A nanobody against a BIG2 domain-containing protein of Listeria monocytogenes

The surface covered by this nanobody, on a BIG2 domain-containing protein from Listeria monocytogenes, was a set of short strands and adjoining loops. The strands presented mostly threonine, glycine and alanine, while the loops contributed valines, alanines and charged side chains, most of them acidic. Every structure and binding effect described here was predicted by computation, and none was measured.

Target sequence: MEPTSVTVDSASKTVKVGETIKITAGVLPSGAPQDVTFTSSDEAKATVANDGTLTGVAKTTSAITVKVKTVSKPSIFKDVSVTVTDA

Starting nanobody sequence: QVQLQESGGGLVQAGGSLRLSCTYSGQTSNLVIMGWFRQAPGKERETVATIRWSDGRTQYADAVKGRFTISRDNAKDTVYLEMNSLKPEDTAVYYCASFEYNRRGYVSVNWGQGTQVTVSS

Structure prediction before any mutation:
């Protein structure tokens, strides 16, 4: 069964420099492979780990993107907008 | 245990220059970014400049572009902040920070103790 969509707990996230928050993702339908990857569009602003843990690095002037792709069908993905604020 | 040793702060007249140094004691293979941050009284700690350790790419806050330069010496695991054309509004405690991968696979920050920079008019 192939994935048809990625769900996320929020389409946008805000994190302070030096703090972490979590992007929680799921894959539909539930019978499809559930593994996802997370990719930050600018690691100098925010990094994201394999489990969705997002770390603020430096204040953003415009939001960056974390792309959440399914491993089994990478054309199925969801973008999360990320803003990093000063601590 | 990662340690950051900062030096170079002080009192300077407007238009003057200072050079801050920060030596990193951790594993540089885990190091993603080092940077300088500052906090003026009553304000939040703001980004000043960062350098990505893998390739040396730098970024600067708009308020310091053209006046401040971040650089590194890989042989000494040290980052510098060259501050020129200083203004009274640059007065703040300046903190070095390292952002590095931990054993859990995510990036975390280490902060230095801070060094005071005071720019008199």
């Amino acid at each position: 069964m192939e994935p048809t969509s990625v769900t996320v707990d929020s389409a946008s996230k805000t994190v302070k420099v030096g703090e972490t928050i979590k992007i929680t993702a799921g894959v539909l339908p539930s019978g499809a492979p559930q593994d996802v990857t997370f990719t930050s569009s600018d690691e100098a602003k925010a990094t994201v780990a394999n489990d969705g843990t997002l770390t603020g690095v430096a204040k953003t002037t415009s939001a960056i993107t974390v792309k959440v792709k399914t491993v089994s069908k990478p054309s199925i993905f969801k973008d999360v907008s990320v803003t990093v604020t000063d601590a | 245990q990662v340690q950051l040793q900062e030096s170079g702060g002080g009192l300077v007249q407007a238009g003057g220059s200072l050079r801050l140094s920060c030596t990193y004691s951790g594993q540089t293979s885990n190091l993603v970014i080092m940077g300088w941050f500052r906090q003026a009284p009553g304000k939040e700690r703001e980004t000043v400049a960062t350098i990505r350790w893998s390739d040396g790419r730098t970024q600067y806050a708009d308020a310091v572009k053209g006046r401040f330069t971040i650089s590194r010496d890989n042989a000494k695991d040290t980052v510098y902040l060259e501050m020129n054309s200083l203004k009274p509004e640059d007065t703040a405690v300046y903190y070095c920070a390292s952002f590095e991968y931990n054993r859990r696979g995510y990036v975390s920050v280490n902060w230095g103790q801070g060094t005071q920079v005071t720019v008199s008019s």

Residues are numbered sequentially along each chain, without an antibody numbering scheme. Each variant was compared with the parent sequence, meaning the best design up to that point.

The Tyr106Glu change altered a residue in CDR3, the nanobody's third binding loop, that lay against the target's Thr20 and Thr53. The model expected binding to fall sharply, and it found no reliable arrangement of the complex. Glutamate brought a negative charge near the target's Asp51, and repulsion between the two was a plausible cause. The parent sequence was retained.

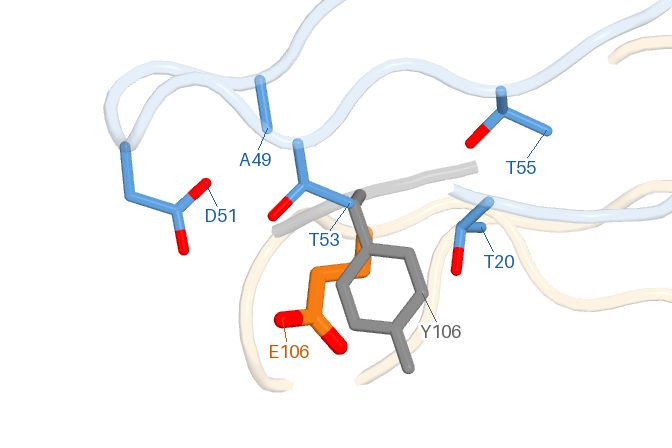
Close-up of Tyr106Glu with target Thr20, Ala49, Asp51, Thr53 and Thr55, showing the old side chain in gray, the new one in orange and the target's residues in blue. Throughout, dashed lines are the polar contacts of just the one model drawn; only those that persist from model to model count as bonds in the text.

In CDR1, Ile33Leu replaced a side chain that rested on the target's Ala44 and Val57. The predicted association deteriorated greatly, and the nanobody could no longer be placed with confidence, so isoleucine stayed. The two residues are equal in size and similarly hydrophobic, which suggested that the shape of the side chain mattered on this patch.

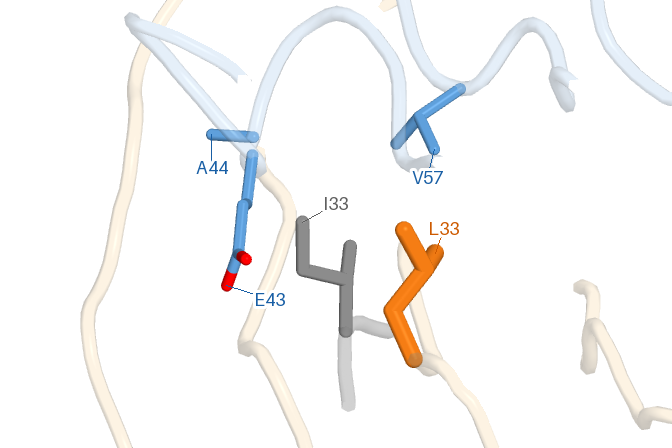
Close-up of Ile33Leu with target Glu43, Ala44 and Val57.

Tyr101Arg changed a CDR3 residue that only grazed the target's Glu43. Next to the parent sequence, this variant was predicted to bind far better. Arg101 formed a salt bridge with Glu43. Its long, flexible side chain and positive tip probably turned a marginal contact into a useful pairing with an acidic loop. The variant became the parent sequence.

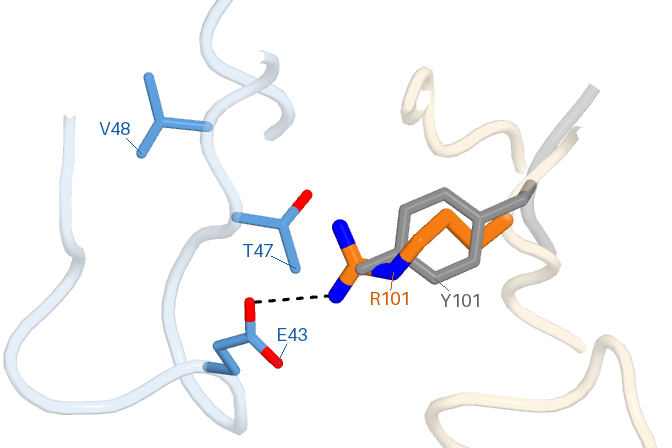
Close-up of Tyr101Arg with target Glu43, Thr47 and Val48.

Leu31Ile fell at a CDR1 position with no lasting contact to the target. Our model estimated that it left binding essentially unchanged. Isoleucine also stayed clear of the target, which probably explained the tolerance, and the change was not carried forward.

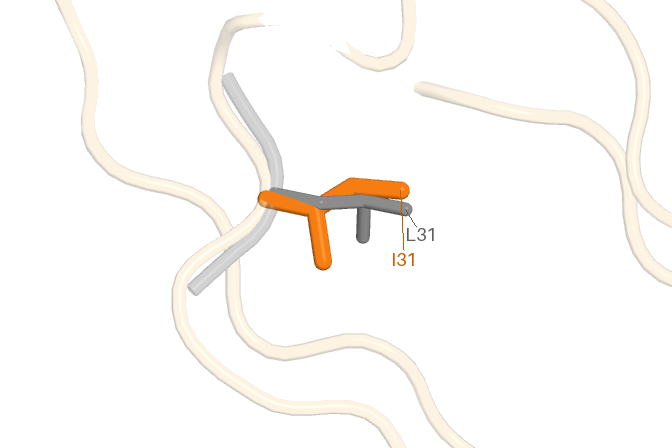
Close-up of Leu31Ile, with no target residue near enough to be drawn.

Val32Ile added a methylene group to the neighboring CDR1 residue, which lightly brushed the target's Thr47. For this change, the model expected a steep fall in binding and gave no dependable structure of the complex. So faint a contact did not explain the loss, although the larger side chain may have crowded the binder's own loops. Valine was kept.

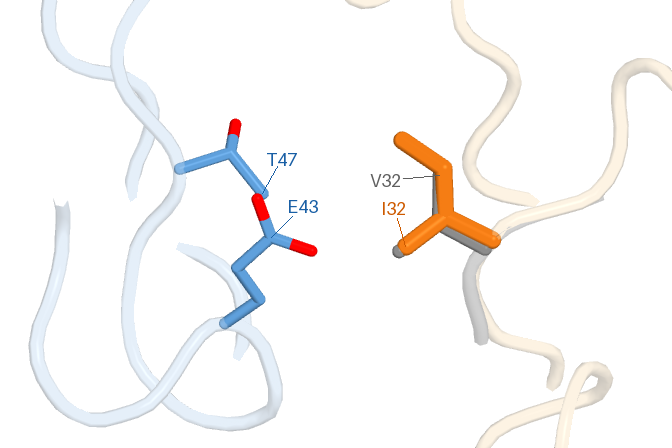
Close-up of Val32Ile with target Glu43 and Thr47.

In CDR2, Arg57Lys exchanged one positive residue for another where arginine formed a salt bridge with the target's Asp42. The modelled association seemed to hold at about the same level. Lys57 made no persistent contact with the target, so the bridge apparently contributed little, as is common for ion pairs exposed to water. The parent sequence kept its arginine.

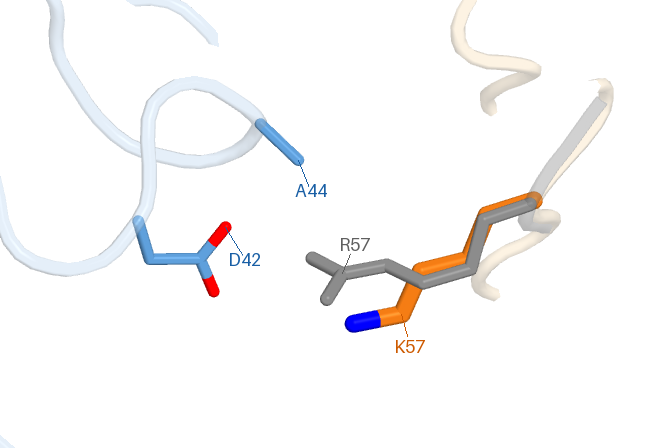
Close-up of Arg57Lys with target Asp42 and Ala44.

Gly105Ile introduced a branched side chain into CDR3, where glycine had scarcely reached the target's Ala49. The variant was predicted to bind far worse than the parent sequence and was set aside. Its placement on the target was uncertain. Glycine takes little room and permits backbone angles that isoleucine resists, and the loop may have needed either property.

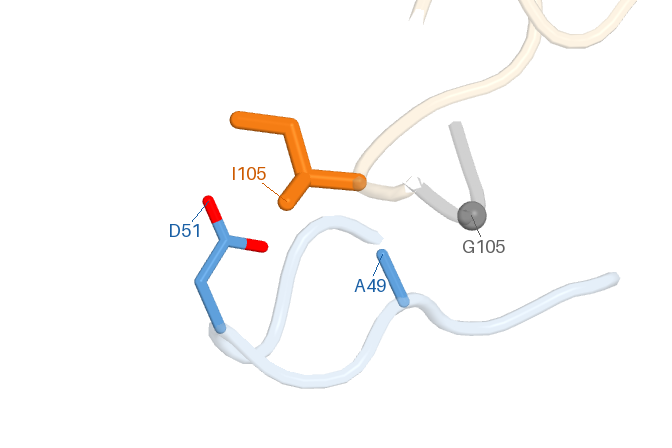
Close-up of Gly105Ile with target Ala49 and Asp51.

Tyr106Gln returned to the CDR3 tyrosine, which in the current parent sequence lay against the target's Ala49, Asp51 and Thr53 and hydrogen-bonded to Asp51. Our model estimated that the change boosted binding. Gln106 preserved the hydrogen bond and the packing on Ala49 and Thr53, but no longer pressed against Asp51. A slimmer, neutral amide may have suited this polar spot better than a ring. Glutamate, tested in an earlier background, has nearly the same shape but is charged and cannot ordinarily donate that bond. Gln106 joined Arg101 in the parent sequence.

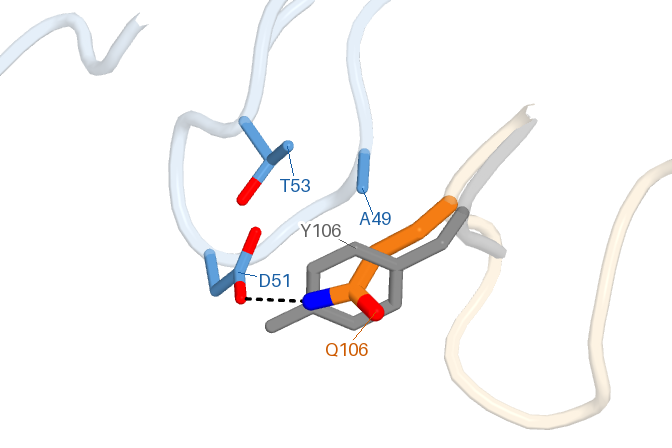
Close-up of Tyr106Gln with target Ala49, Asp51 and Thr53.

Asn30Asp placed a negative charge at a CDR1 position that had no regular contact with the target. The model expected binding to fall a long way, and the change was dropped. Asp30 also remained out of contact, while the binder's Glu44, far off in the framework, came to rest on the target's Ala87. These contacts did not account for the result. Long-range repulsion from the acidic surface or a disturbed CDR1 were possible causes.

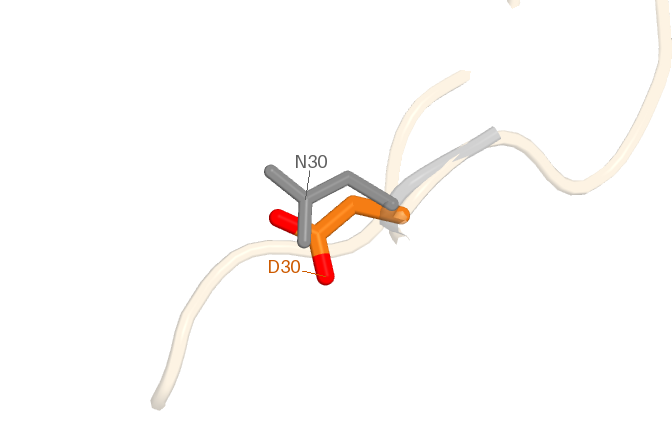
Close-up of Asn30Asp, with no target residue near enough to be drawn.

Val109Phe put an aromatic ring in place of a CDR3 valine that sat on the target's Gly18. The predicted association deteriorated severely, with no convincing bound structure, so valine remained. A glycine lets a partner approach the backbone closely, and the ring was probably too bulky for so close a fit.

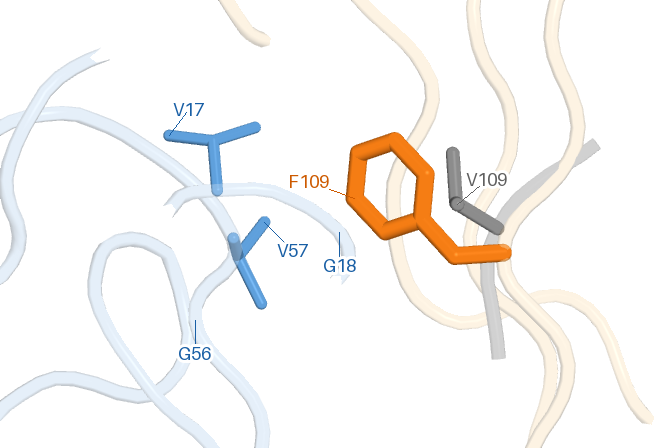
Close-up of Val109Phe with target Val17, Gly18, Gly56 and Val57.

Arg101Tyr restored the original CDR3 residue in place of the arginine paired with the target's Glu43. Next to the parent sequence, the variant bound far worse in the prediction. Tyrosine again made only glancing contact with Glu43. Elsewhere, the binder's Trp111 lost its packing on the target's Val17, and the binder's Glu44 no longer sat near the like-charged target Asp86. The reversal supported the value of the salt bridge with Gln106 present as well, and Arg101 was retained.

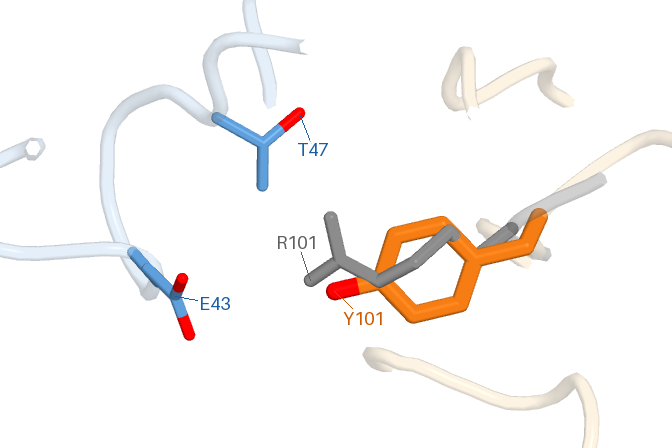
Close-up of Arg101Tyr with target Glu43 and Thr47.

Phe99Val shortened a CDR3 side chain that lay on the target's Val57. Our model estimated that this greatly diminished binding, and it could not settle on a bound arrangement. Valine, although hydrophobic, probably lacked the reach and area to fill the space occupied by the ring. Phenylalanine stayed.

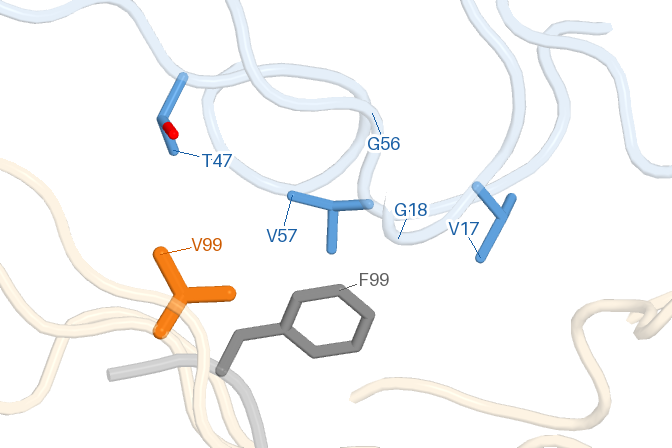
Close-up of Phe99Val with target Val17, Gly18, Thr47, Gly56 and Val57.

Val109Leu lengthened the CDR3 residue over the target's Gly18 by one carbon. The model expected binding to drop markedly. Leu109 touched both Gly18 and Val17, but the binder's Trp111 lost its own contact with Val17. The longer side chain seemed to gain its contact at the tryptophan's expense, consistent with the shortage of room suggested by phenylalanine. It was not adopted.

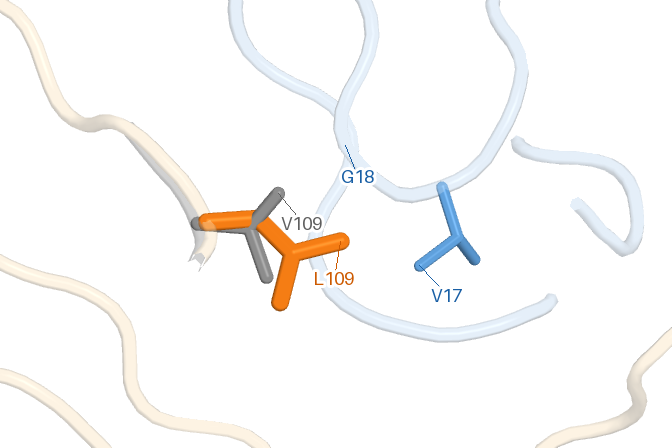
Close-up of Val109Leu with target Val17 and Gly18.

Val109Pro replaced the same valine on Gly18 with a residue of similar size. The modelled association seemed to deteriorate, though less than with the larger residues. Pro109 still sat on Gly18. In the framework, the binder's Thr47 gained a hydrogen bond to the target's Asp86, and the binder's Glu44 traded its proximity to Asp86 for packing on Ala87. These shifts did not explain the loss. Proline may have fitted the space while straining the backbone, which it stiffens and deprives of an amide hydrogen. Val109 was kept.

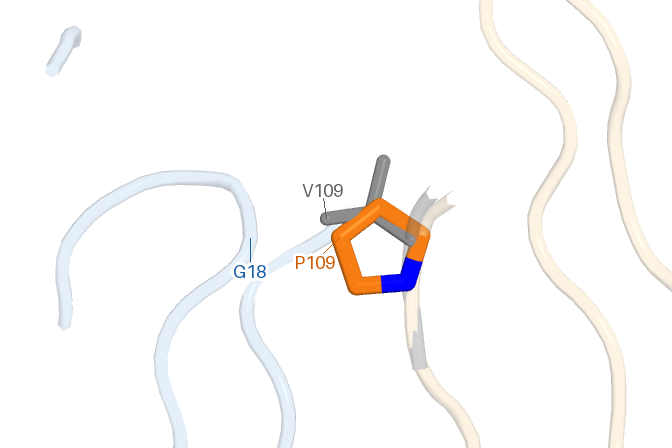
Close-up of Val109Pro with target Gly18.

Ile33Phe enlarged the CDR1 residue that rested on the target's Ala44 and Val57. The variant was predicted to bind better than the parent sequence. Phe33 kept both contacts and extended to Glu43, while the binder's framework Arg45 gained packing on the target's Ala87. The broad, flat ring probably covered this patch more fully than isoleucine. Since leucine had fared badly in an earlier background, hydrophobicity alone seemed insufficient here. Phe33 entered the parent sequence.

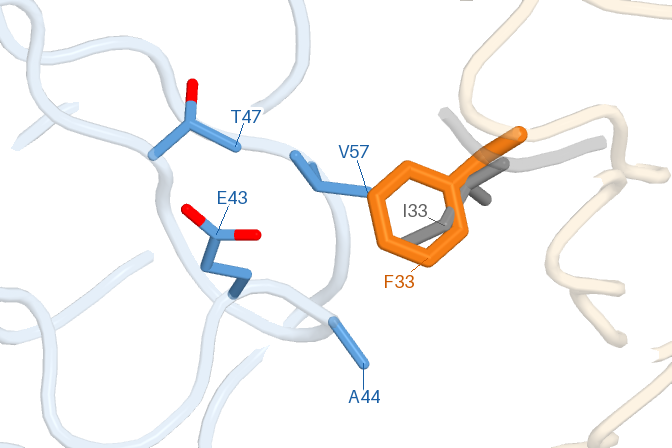
Close-up of Ile33Phe with target Glu43, Ala44, Thr47 and Val57.

Val107Gln changed a CDR3 residue that nestled against the target's Thr47 and Thr55 and hydrogen-bonded through its backbone to Thr55. Our model estimated that binding was greatly diminished, and it produced no trustworthy complex. Threonines offer methyl groups to a compact nonpolar partner, and a longer, polar glutamine probably disrupted both that fit and the backbone bond. Valine was retained.

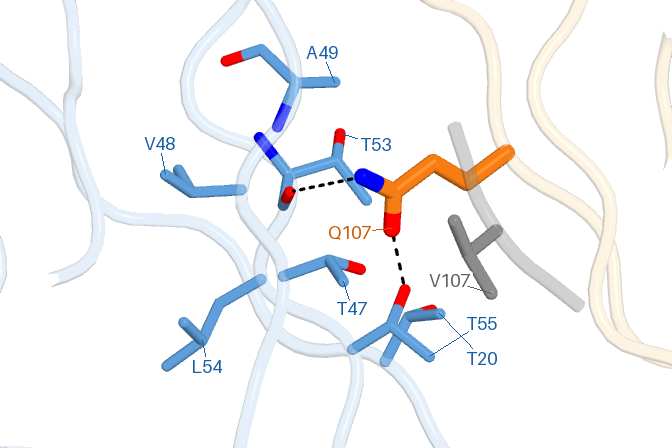
Close-up of Val107Gln with target Thr20, Thr47, Ala49, Thr53 and Thr55.

Arg104Leu removed a positive charge from a CDR3 position that skimmed the target's Ala49 and Asn50. For this change, the model expected binding roughly to hold. Leu104 kept only a faint contact with Ala49. The arginine had no acidic partner, which probably made its charge dispensable. The parent sequence was left as it was.

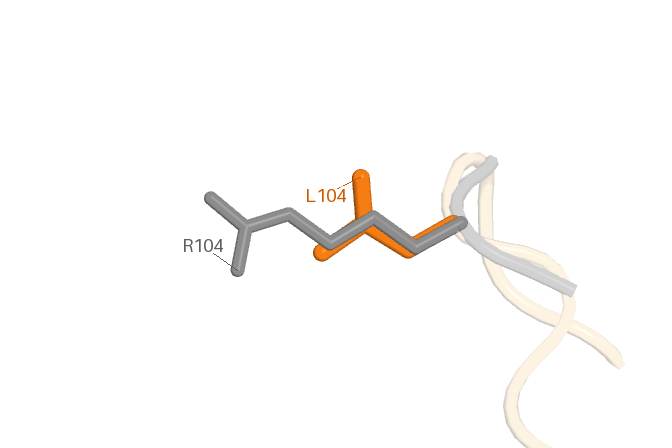
Close-up of Arg104Leu, with no target residue near enough to be drawn.

The best design overall was Ile33Phe + Tyr101Arg + Tyr106Gln. It was predicted to bind far better than the starting nanobody, and its interface was modelled with confidence.

Final nanobody sequence: QVQLQESGGGLVQAGGSLRLSCTYSGQTSNLVFMGWFRQAPGKERETVATIRWSDGRTQYADAVKGRFTISRDNAKDTVYLEMNSLKPEDTAVYYCASFERNRRGQVSVNWGQGTQVTVSS

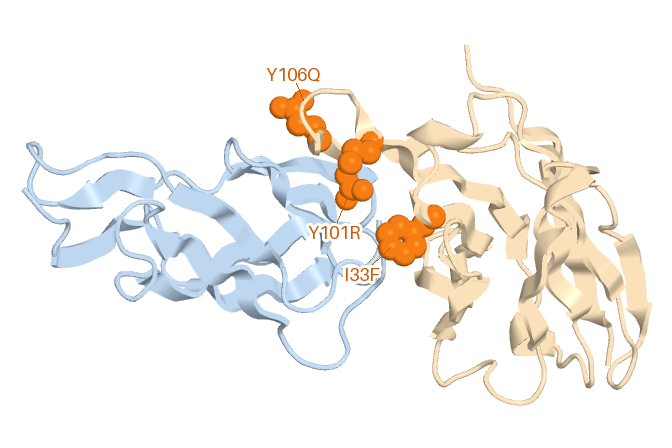
The whole final complex, with the target in pale blue, the binder in pale orange and the side chains that differ from the start as orange spheres.

The predictions favored a binder that matched nonpolar side chains closely to this surface. Aromatic rings at binder positions 33 and 99 covered the target's Val57, while compact valines at 107 and 109 suited the Thr47 and Thr55 pair and Gly18, respectively. The acidic loops favored arginine at binder position 101, opposite Glu43, and neutral glutamine at 106, hydrogen-bonded to Asp51 and Thr53. Further contacts, not tested by substitution, came from the binder's Phe37 and Trp111 on target Val17, its Gln59 on target Lys45, its Thr47 on target Ala58, Lys59 and Asp86, and its Arg45 on target Ala87.

Binder positions 31, 57 and 104 tolerated the changes tried without predicted gain. The predictions argued against added negative charge at 30 or 106, extra bulk at 32, 105 or 109, proline at 109, leucine at 33, a small residue at 99, a return to tyrosine at 101 and a long polar side chain at 107.